Substitutions in an antibody Fv against CopZ

The target is the copper chaperone CopZ from Cytophagales: MNTILTDILIFKTNILEADIPAIAVVLNAESRITRWSVDCGDIDCVLRIEAQQIATTDVIRLVRKAGFHCEELPD

The starting Fv, numbered sequentially along each chain, is: VH: QVQLVQSGAEVKKPGASVKVSCKAFGYTFTDDEVHWVRQAPGQGLEWVGWIFPDNGLTRYAQKFQGRVTMTRDTSISTAYMELSRLRSDDTAVYYCARVGEEYYYALDSWGQGTMVTVSS VL: DIQMTQSPSSVSASVGDRVTIACQASQYVSDYLNWYQQRPGKAPQLLIYKASSLYSGVPSRFSGSGSGTDFTLTINSLQPEDFATYYCQQGRTQLWTFGGGTKLEIK

In silico complex, binder last:
């Protein structure tokens, strides 16, 4: 049985608490994402993604499709 | 290399509608938001709203809610803004502009503007 | 809605002067603050993004600073081609707003 590695991806965004329903529609539809959270109290509105076999560029495009800025934060 | 080309000037009577077009060149049209910004003569810039061409998602400034409709035709890389129930204070130059991902959510390319004049 | 207040509304200055334009947001906008230059009769052009980053081809005499709510655009050694109106704009929310503009007149 192959081991499935879960990646943790971290992004700076402009997602606010009122925006959570909109971004949830987009992120919950992506089957490669197993968990996500947005720290709306953080100065960078940090989006944390737990996912399998998804590129940071794919996540950035998903978030941008909902009308938000998204850039990768360094590890 | 990125270029946005808008339709020509319009003269309308109060109560009519206007539809302005914005054709995109030099990038993948579906990748980037298109924003609409207007400027009345002698006045500042006023944000009208945006559309994301891939999925057609829109957001409008509260002032225009119910009167503006933004659409696109991805087969010809063209965005549209329609403003209905025109009144004299809608007289303005209407710009389209795009958000390129490399410039941190900023309007990095602007169309030439479309003058819309509303007069009786 | 986040309101953006620019000051002054207009300024007259001479070639070679240093000019400072202020922009204040009614709410925290982080560094989602952009500056545009509009020359008479022309479309606006991006000047500074992310509060302090120069757009491609913008001369180094332009600089932006600030974070949060208080932002400044500075033009060092003013040139005749800098005659224009300058606008700040916040992109912290999906409902964008522009400042009222600052008209720079050069003698």
């Amino acid at each position: 049985m192959n081991t499935i590695l879960t990646d943790i991806l971290i992004f700076k965004t402009n997602i606010l608490e009122a925006d959570i329903p909109a971004i949830a529609v987009v992120l919950n539809a992506e089957s490669r994402i197993t968990r996500w959270s947005v720290d709306c109290g953080d100065i960078d509105c940090v989006l944390r993604i737990e996912a399998q076999q998804i590129a940071t560029t794919d996540v950035i495009r998903l978030v941008r499709k909902a009308g938000f800025h998204c850039e990768e934060l360094p590890d | 290399q990125v270029q946005l080309v808008q339709s020509g000037a319009e003269v309308k009577k109060p109560g009519a509608s206007v539809k302005v077009s914005c054709k995109a060149f030099g990038y993948t049209f579906t990748d980037d938001e298109v924003h609409w910004v207007r400027q009345a003569p002698g006045q500042g810039l006023e944000w009208v709203g945006w559309i994301f061409p891939d999925n057609g998602l829109t957001r409008y400034a509260q002032k225009f809610q119910g009167r503006v409709t933004m659409t696109r035709d991805t087969s010809i890389s063209t965005a549209y803004m329609e403003l209905s129930r025109l009144r004299s204070d809608d007289t303005a130059v209407y710009y389209c502009a795009r958000v390129g991902e490399e410039y941190y959510y900023a309007l990095d390319s602007w169309g030439q503007g479309t003058m819309v004049t509303v007069s009786s | 809605d986040i309101q953006m207040t620019q000051s002054p509304s207009s300024v007259s200055a001479s070639v070679g002067d240093r000019v400072t334009i202020a922009c204040q947001a009614s709410q925290y906008v982080s560094d989602y603050l952009n500056w545009y230059q509009q020359r008479p009769g022309k479309a606006p052009q991006l000047l500074i993004y992310k509060a302090s980053s120069l757009y491609s081809g913008v001369p180094s005499r332009f600089s932006g600073s600030g974070s949060g709510t208080d932002f400044t655009l500075t033009i060092n050694s003013l040139q005749p081609e800098d005659f224009a109106t300058y606008y700040c704009q916040q992109g912290r929310t999906q409902l964008w707003t522009f400042g009222g503009g600052t008209k720079l007149e050069i003698k």

All structures and binding changes here are a model's predictions, not measurements.

The first candidate substitutes F to H at heavy position 52 and ranks above the starting sequence for predicted binding. Heavy F52 lies against target R64 and K65, whereas histidine keeps only K65. Heavy E33 gains contact with target G67, and heavy D32 loses its salt bridge to target R64. These exchanges do not clearly explain the gain. The candidate becomes the parent sequence, which is replaced only when another outranks it.

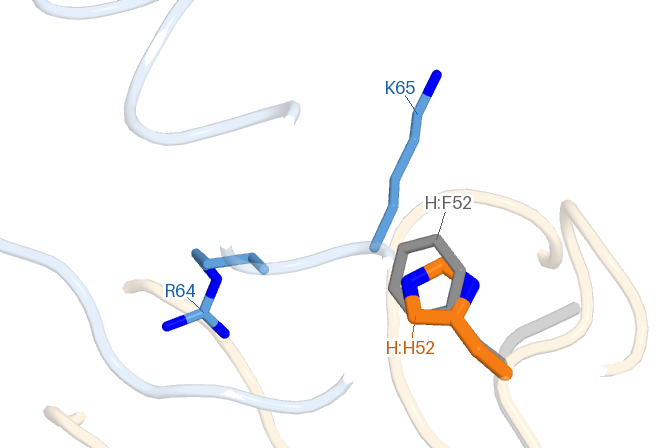
Heavy F52 (gray) to H (orange), with target R64 and K65 (blue). Only one of the repeated predictions is pictured each time, with dashes for its possible hydrogen bonds; the text counts only contacts that most of the models share.

With Y to D at light position 32, the Fv is predicted to bind less tightly than the parent sequence. The tyrosine rests against target K12, N14 and H69, while the short aspartate only grazes K12 and H69. Heavy Y104 also loses its hold on target K12 and H69. Lost packing probably outweighs new contacts with target R61 and R64.

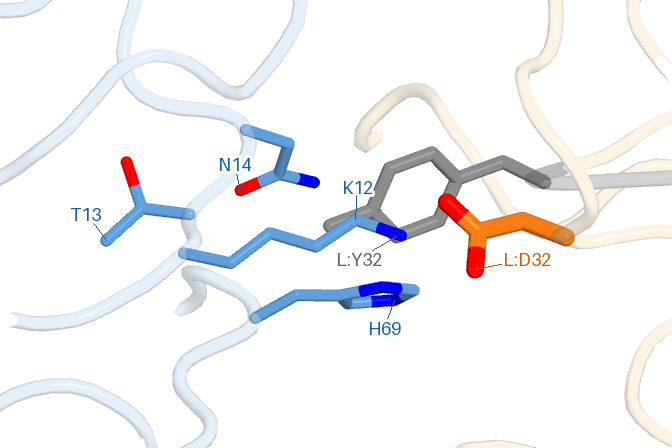
Light Y32 to D, with target K12, N14 and H69.

Combining Y to K at heavy position 104, D to E at light position 31 and Q to L at light position 94 causes a large loss of predicted affinity. No reliable pose emerges, so only the old contacts offer clues. Heavy Y104 and light D31 both engage target K12, which an incoming lysine could repel. Light Q94 hydrogen bonds to the backbone of target A66 and G67, which a leucine side chain cannot do.

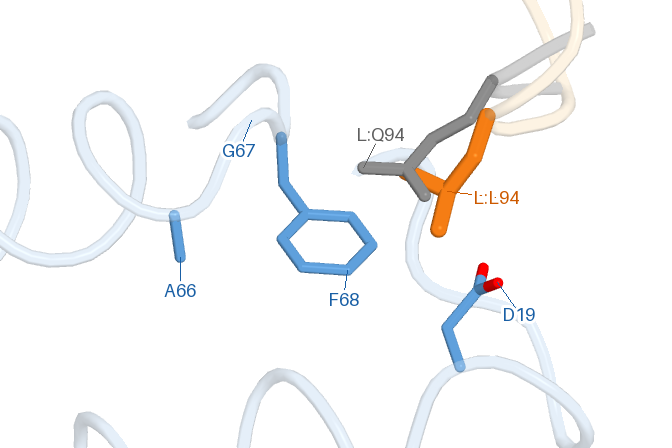
Light Q94 to L, with target A66, G67 and F68.

Against the parent sequence, G to V at heavy position 100 with Y to F at heavy position 104 ranks far lower for predicted binding. The model cannot settle on a complex. Phenylalanine lacks the hydroxyl available for bonding to target K12. Heavy G100 has no stable target contact, but branched valine might restrict its loop. Either substitution could be responsible.

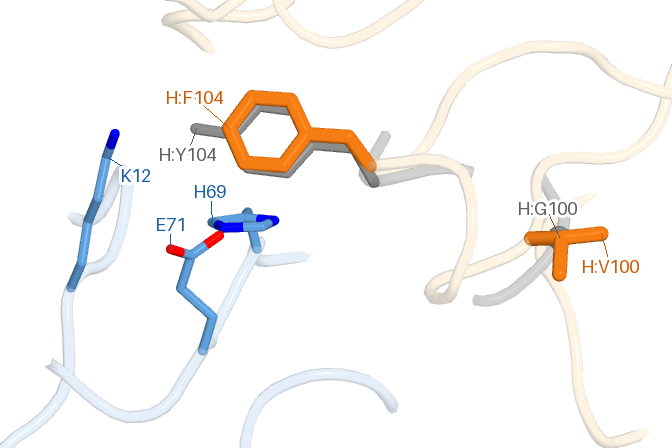
Heavy Y104 to F and G100 to V, with target K12, H69 and E71.

The candidate with R to F at light position 92 and Q to S at light position 94 is expected to bind far less tightly. Its placement is uncertain. In the parent sequence, light R92 bonds to target N14 through its backbone, and light Q94 reaches target A66, G67 and F68. Changing both may unsettle this loop's grip.

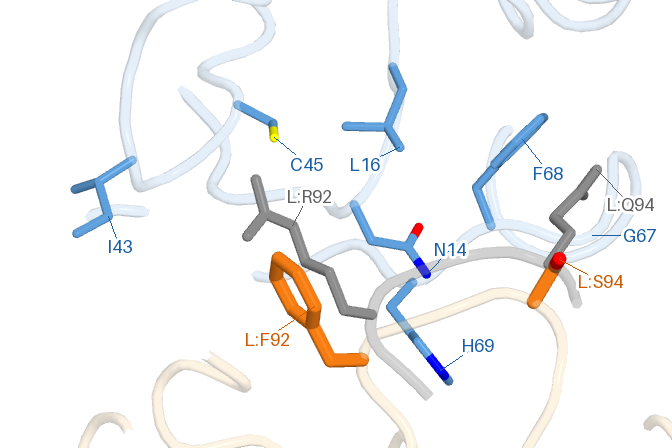
Light R92 to F and Q94 to S, with target N14, G67 and F68.

Together, D to S at heavy position 54, R to K at heavy position 59 and R to V at light position 92 sharply reduce predicted affinity. There is no trustworthy pose. Serine lacks the charge that pairs heavy D54 with target K65, a plausible cost. However, heavy R59 skims target D19 and light R92 bonds to target N14, so the effects cannot be separated.

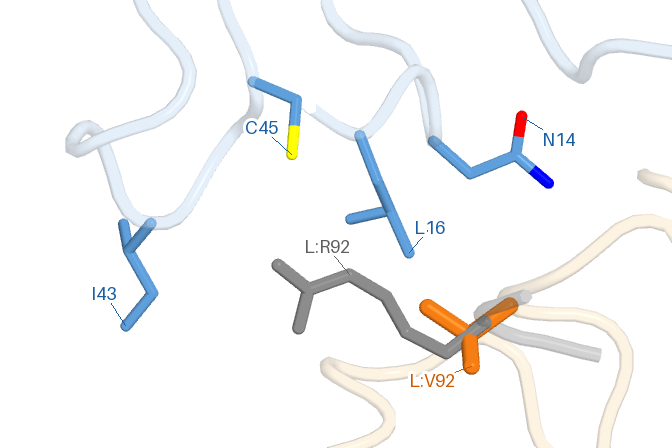
Light R92 to V, with target N14, L16, I43 and C45.

Alone, Q to S at light position 94 ranks below the parent sequence for computed binding. Glutamine's long amide side chain bonds to the backbone of target A66 and G67 and lies against F68. Serine loses these contacts and only brushes target D19, suggesting that polarity without reach is insufficient.

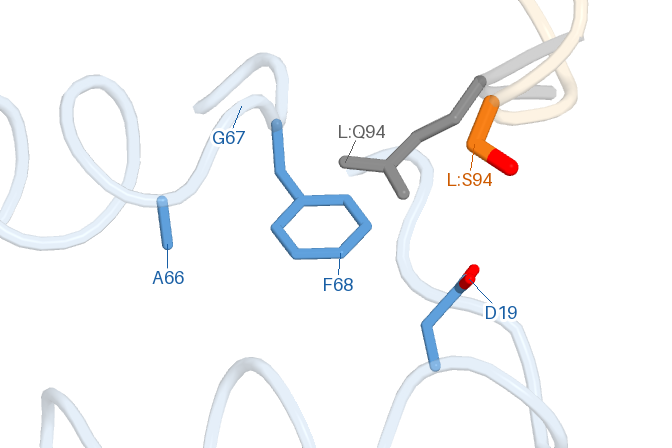
Light Q94 to S, with target D19, A66, G67 and F68.

With Q to H at light position 94, modelled binding is weaker than in the parent sequence. Histidine hydrogen bonds to target D19 but gives up A66, G67 and F68. Its rigid ring apparently fits here less well than a flexible amide.

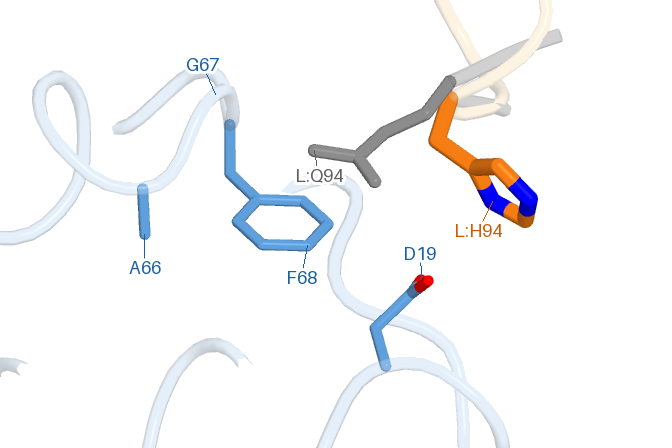
Light Q94 to H, with target D19, A66, G67 and F68.

The candidate pairing Y to F at light position 32 with R to E at light position 92 loses much of its predicted affinity. It cannot be placed reliably. Phenylalanine retains a ring for target K12, N14 and H69, so the charge reversal near target N14 is the more drastic change, though its effect is not isolated.

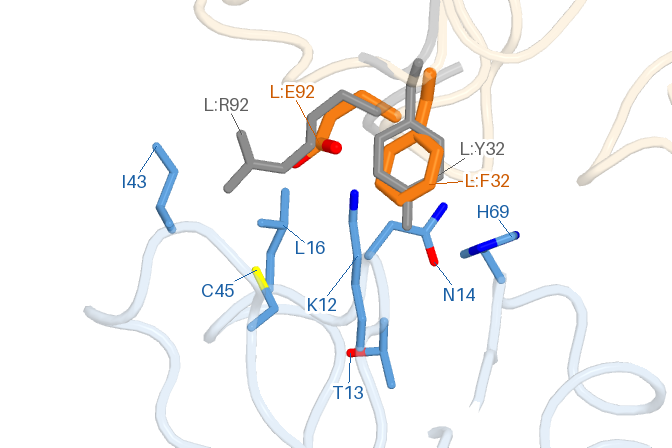
Light Y32 to F and R92 to E, with target K12, N14, I43 and H69.

Compared with the parent sequence, R to H at heavy position 59 ranks lower for predicted binding. Arginine only skims target D19, histidine makes no lasting contact, and heavy E33 leaves target G67. Such small changes explain the loss poorly.

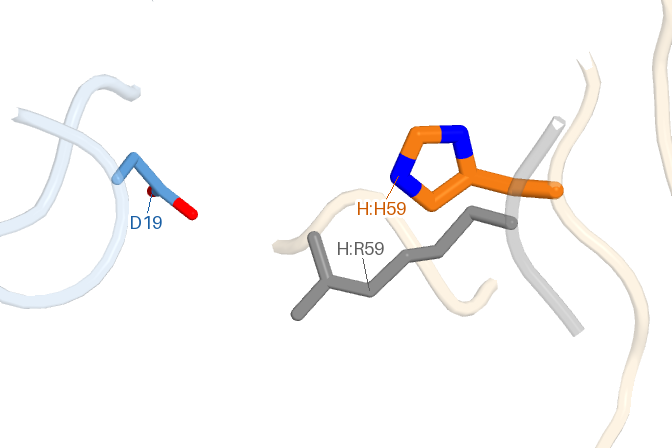
Heavy R59 to H, with target D19.

With H to F at heavy position 52 and Y to H at light position 55, the Fv is expected to bind less tightly. The restored phenylalanine regains target R64, but packing is lost between heavy E33 and target G67, and between heavy D54 and target K65. Light position 55 makes no consistent contact either way. The result agrees with the earlier preference for heavy H52.

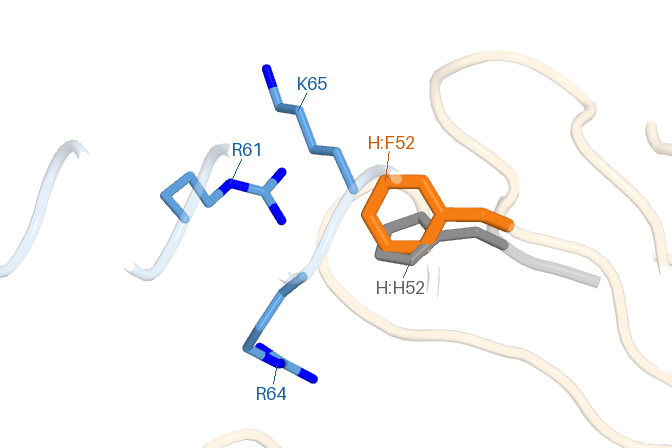
Heavy H52 to F, with target R61, R64 and K65.

Substituting H to F at heavy position 52, Y to L at heavy position 105 and Y to F at light position 32 lowers predicted affinity. Light F32 preserves the tyrosine's packing, and heavy F52 again reaches target R64. Heavy L105 keeps target H69 but loses F68 and the hydrogen bond to G67, while heavy E101 loses its salt bridge to target R64. The heavy substitutions therefore seem the likelier cause.

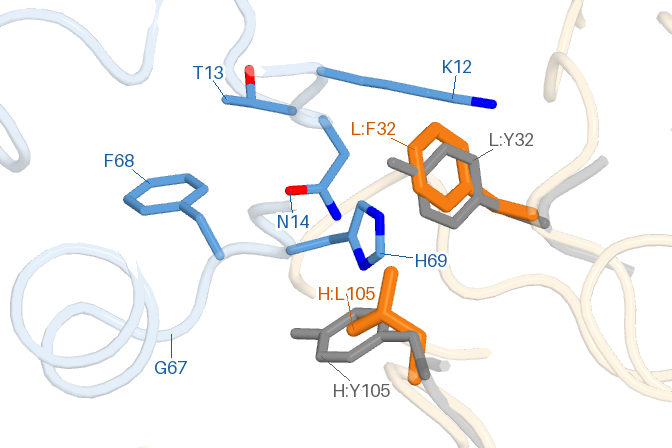
Light Y32 to F and heavy Y105 to L, with target K12, N14, G67, F68 and H69.

Against the parent sequence, L to M at heavy position 107 with Y to D at light position 32 ranks higher for predicted binding. The pose shifts, and light D32 trades ring packing for a salt bridge to target K12, despite the nearby negative charge of target E71. Heavy E33 replaces heavy E101 as the partner of target R64, and heavy R59 bonds to the backbone of target G67. Neither residue at heavy position 107 steadily touches the target. Since the aspartate alone ranks lower, methionine probably helps indirectly, perhaps by reshaping its loop. Both substitutions enter the parent sequence.

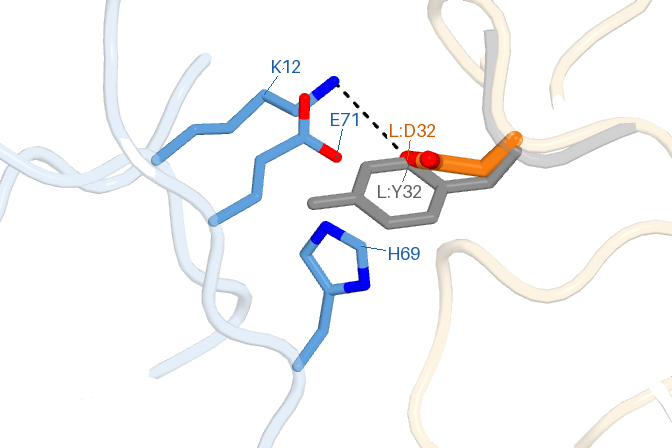
Light Y32 to D, with target K12, H69 and E71 and the old binder laid onto the new pose.

With Y to D at heavy position 105, the Fv is predicted to bind about as tightly as the parent sequence. Tyrosine's packing against target I60 and R64 gives way to a glancing contact with H69. Heavy Y104 gains target E71, which may compensate, while light Y28 loses its bond to target D44. The parent sequence stays unchanged.

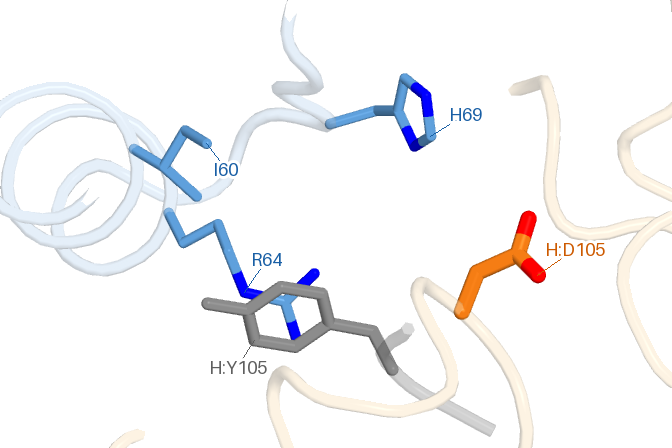
Heavy Y105 to D, with target I60, R64 and H69.

The candidate with L to I at heavy position 57 keeps its predicted affinity. Both side chains cover target A66, whose small hydrophobic surface seems to accept either shape. Leucine is retained.

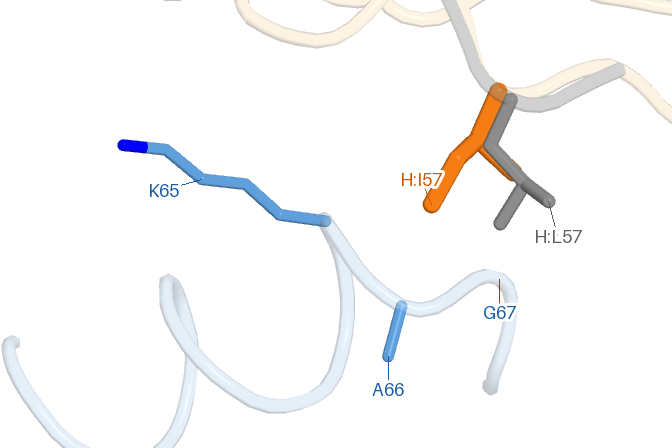
Heavy L57 to I, with target K65, A66 and G67.

Substituting D to G at light position 31 ranks far below the parent sequence for computed binding. No dependable pose remains. Glycine removes the carboxylate that pairs with target K12 and may also loosen the loop. The acid appears valuable even close to target E71.

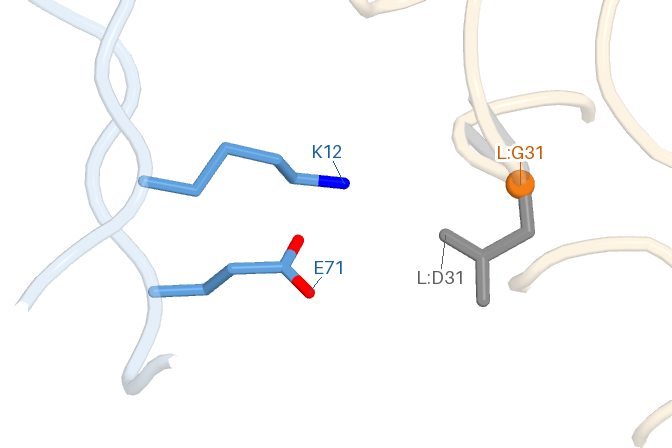
Light D31 to G, with target K12 and E71 and the candidate laid onto the earlier pose.

With E to M at heavy position 33, R to A at heavy position 59 and S to T at light position 30, modelled binding is far weaker. The pose shifts. Heavy M33 touches target G67 instead of pairing with R64, and heavy A59 loses the bond to target G67. Light T30 leaves target K12 for I43, and light D31 loses its salt bridge too. These polar losses probably act together.

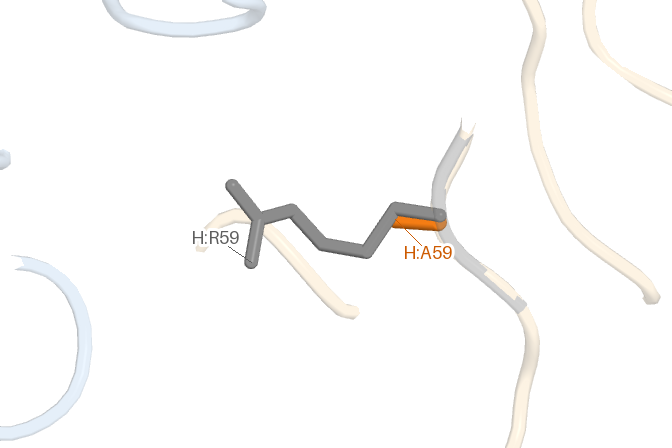
Heavy R59 to A, with the old binder laid onto the new pose and no target residue near enough to draw.

The candidate combining E to W at heavy position 33, Y to D at heavy position 105 and T to S at light position 93 gains predicted affinity. Heavy W33 gives up the salt bridge to target R64 but spreads its ring against R64, G67 and F68. Heavy D105 takes over that bridge and hydrogen bonds to target H69. Light position 93 only grazes target N14 before and after. Because the aspartate alone is neutral, the heavy substitutions may cooperate, with one supplying surface and the other charge. All three are carried forward.

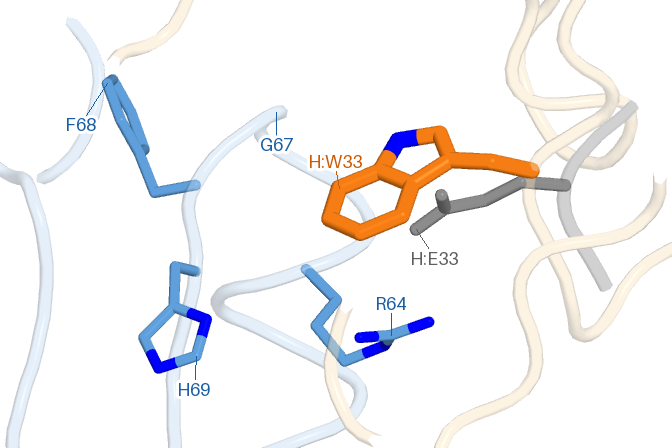
Heavy E33 to W, with target R64, G67, F68 and H69.

This candidate is the best overall, ranking far above the start for predicted binding, with a moderately confident interface. It carries heavy W33, H52, D105 and M107, and light D32 and S93.

Its sequence is: VH: QVQLVQSGAEVKKPGASVKVSCKAFGYTFTDDWVHWVRQAPGQGLEWVGWIHPDNGLTRYAQKFQGRVTMTRDTSISTAYMELSRLRSDDTAVYYCARVGEEYYDAMDSWGQGTMVTVSS VL: DIQMTQSPSSVSASVGDRVTIACQASQYVSDDLNWYQQRPGKAPQLLIYKASSLYSGVPSRFSGSGSGTDFTLTINSLQPEDFATYYCQQGRSQLWTFGGGTKLEIK

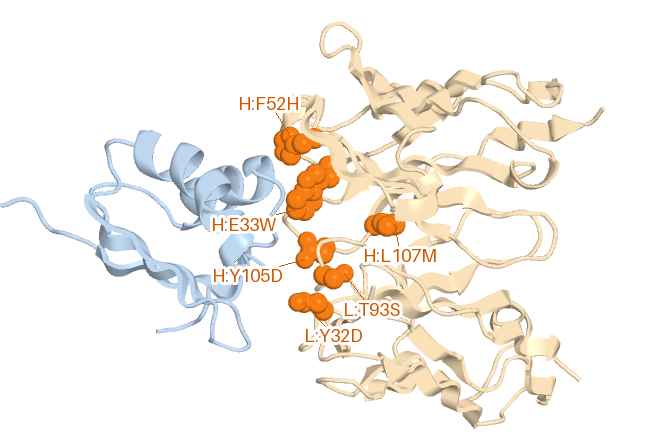
The final complex, with the target pale blue, the binder pale orange and side chains that differ from the start as orange spheres.

For this target, the predictions favor acids facing its basic residues: light D31 and D32 at target K12, heavy D105 at target R64, heavy D54 at target K65 and heavy E101 at target R61. Along target R64 to F68, they favor a design with broad rings at heavy positions 33 and 50, histidine at heavy 52, and leucine or isoleucine at heavy 57. Long polar side chains, heavy R59 and light Q94, reach the target backbone.

The predictions argue against removing the acid at light 31 or shortening heavy R59 or light Q94. Replacing light R92 also looks risky, though it is only tested in combinations. Trading a tyrosine for an acid is favored only with support: light D32 alongside heavy M107, and heavy D105 alongside heavy W33 and light S93.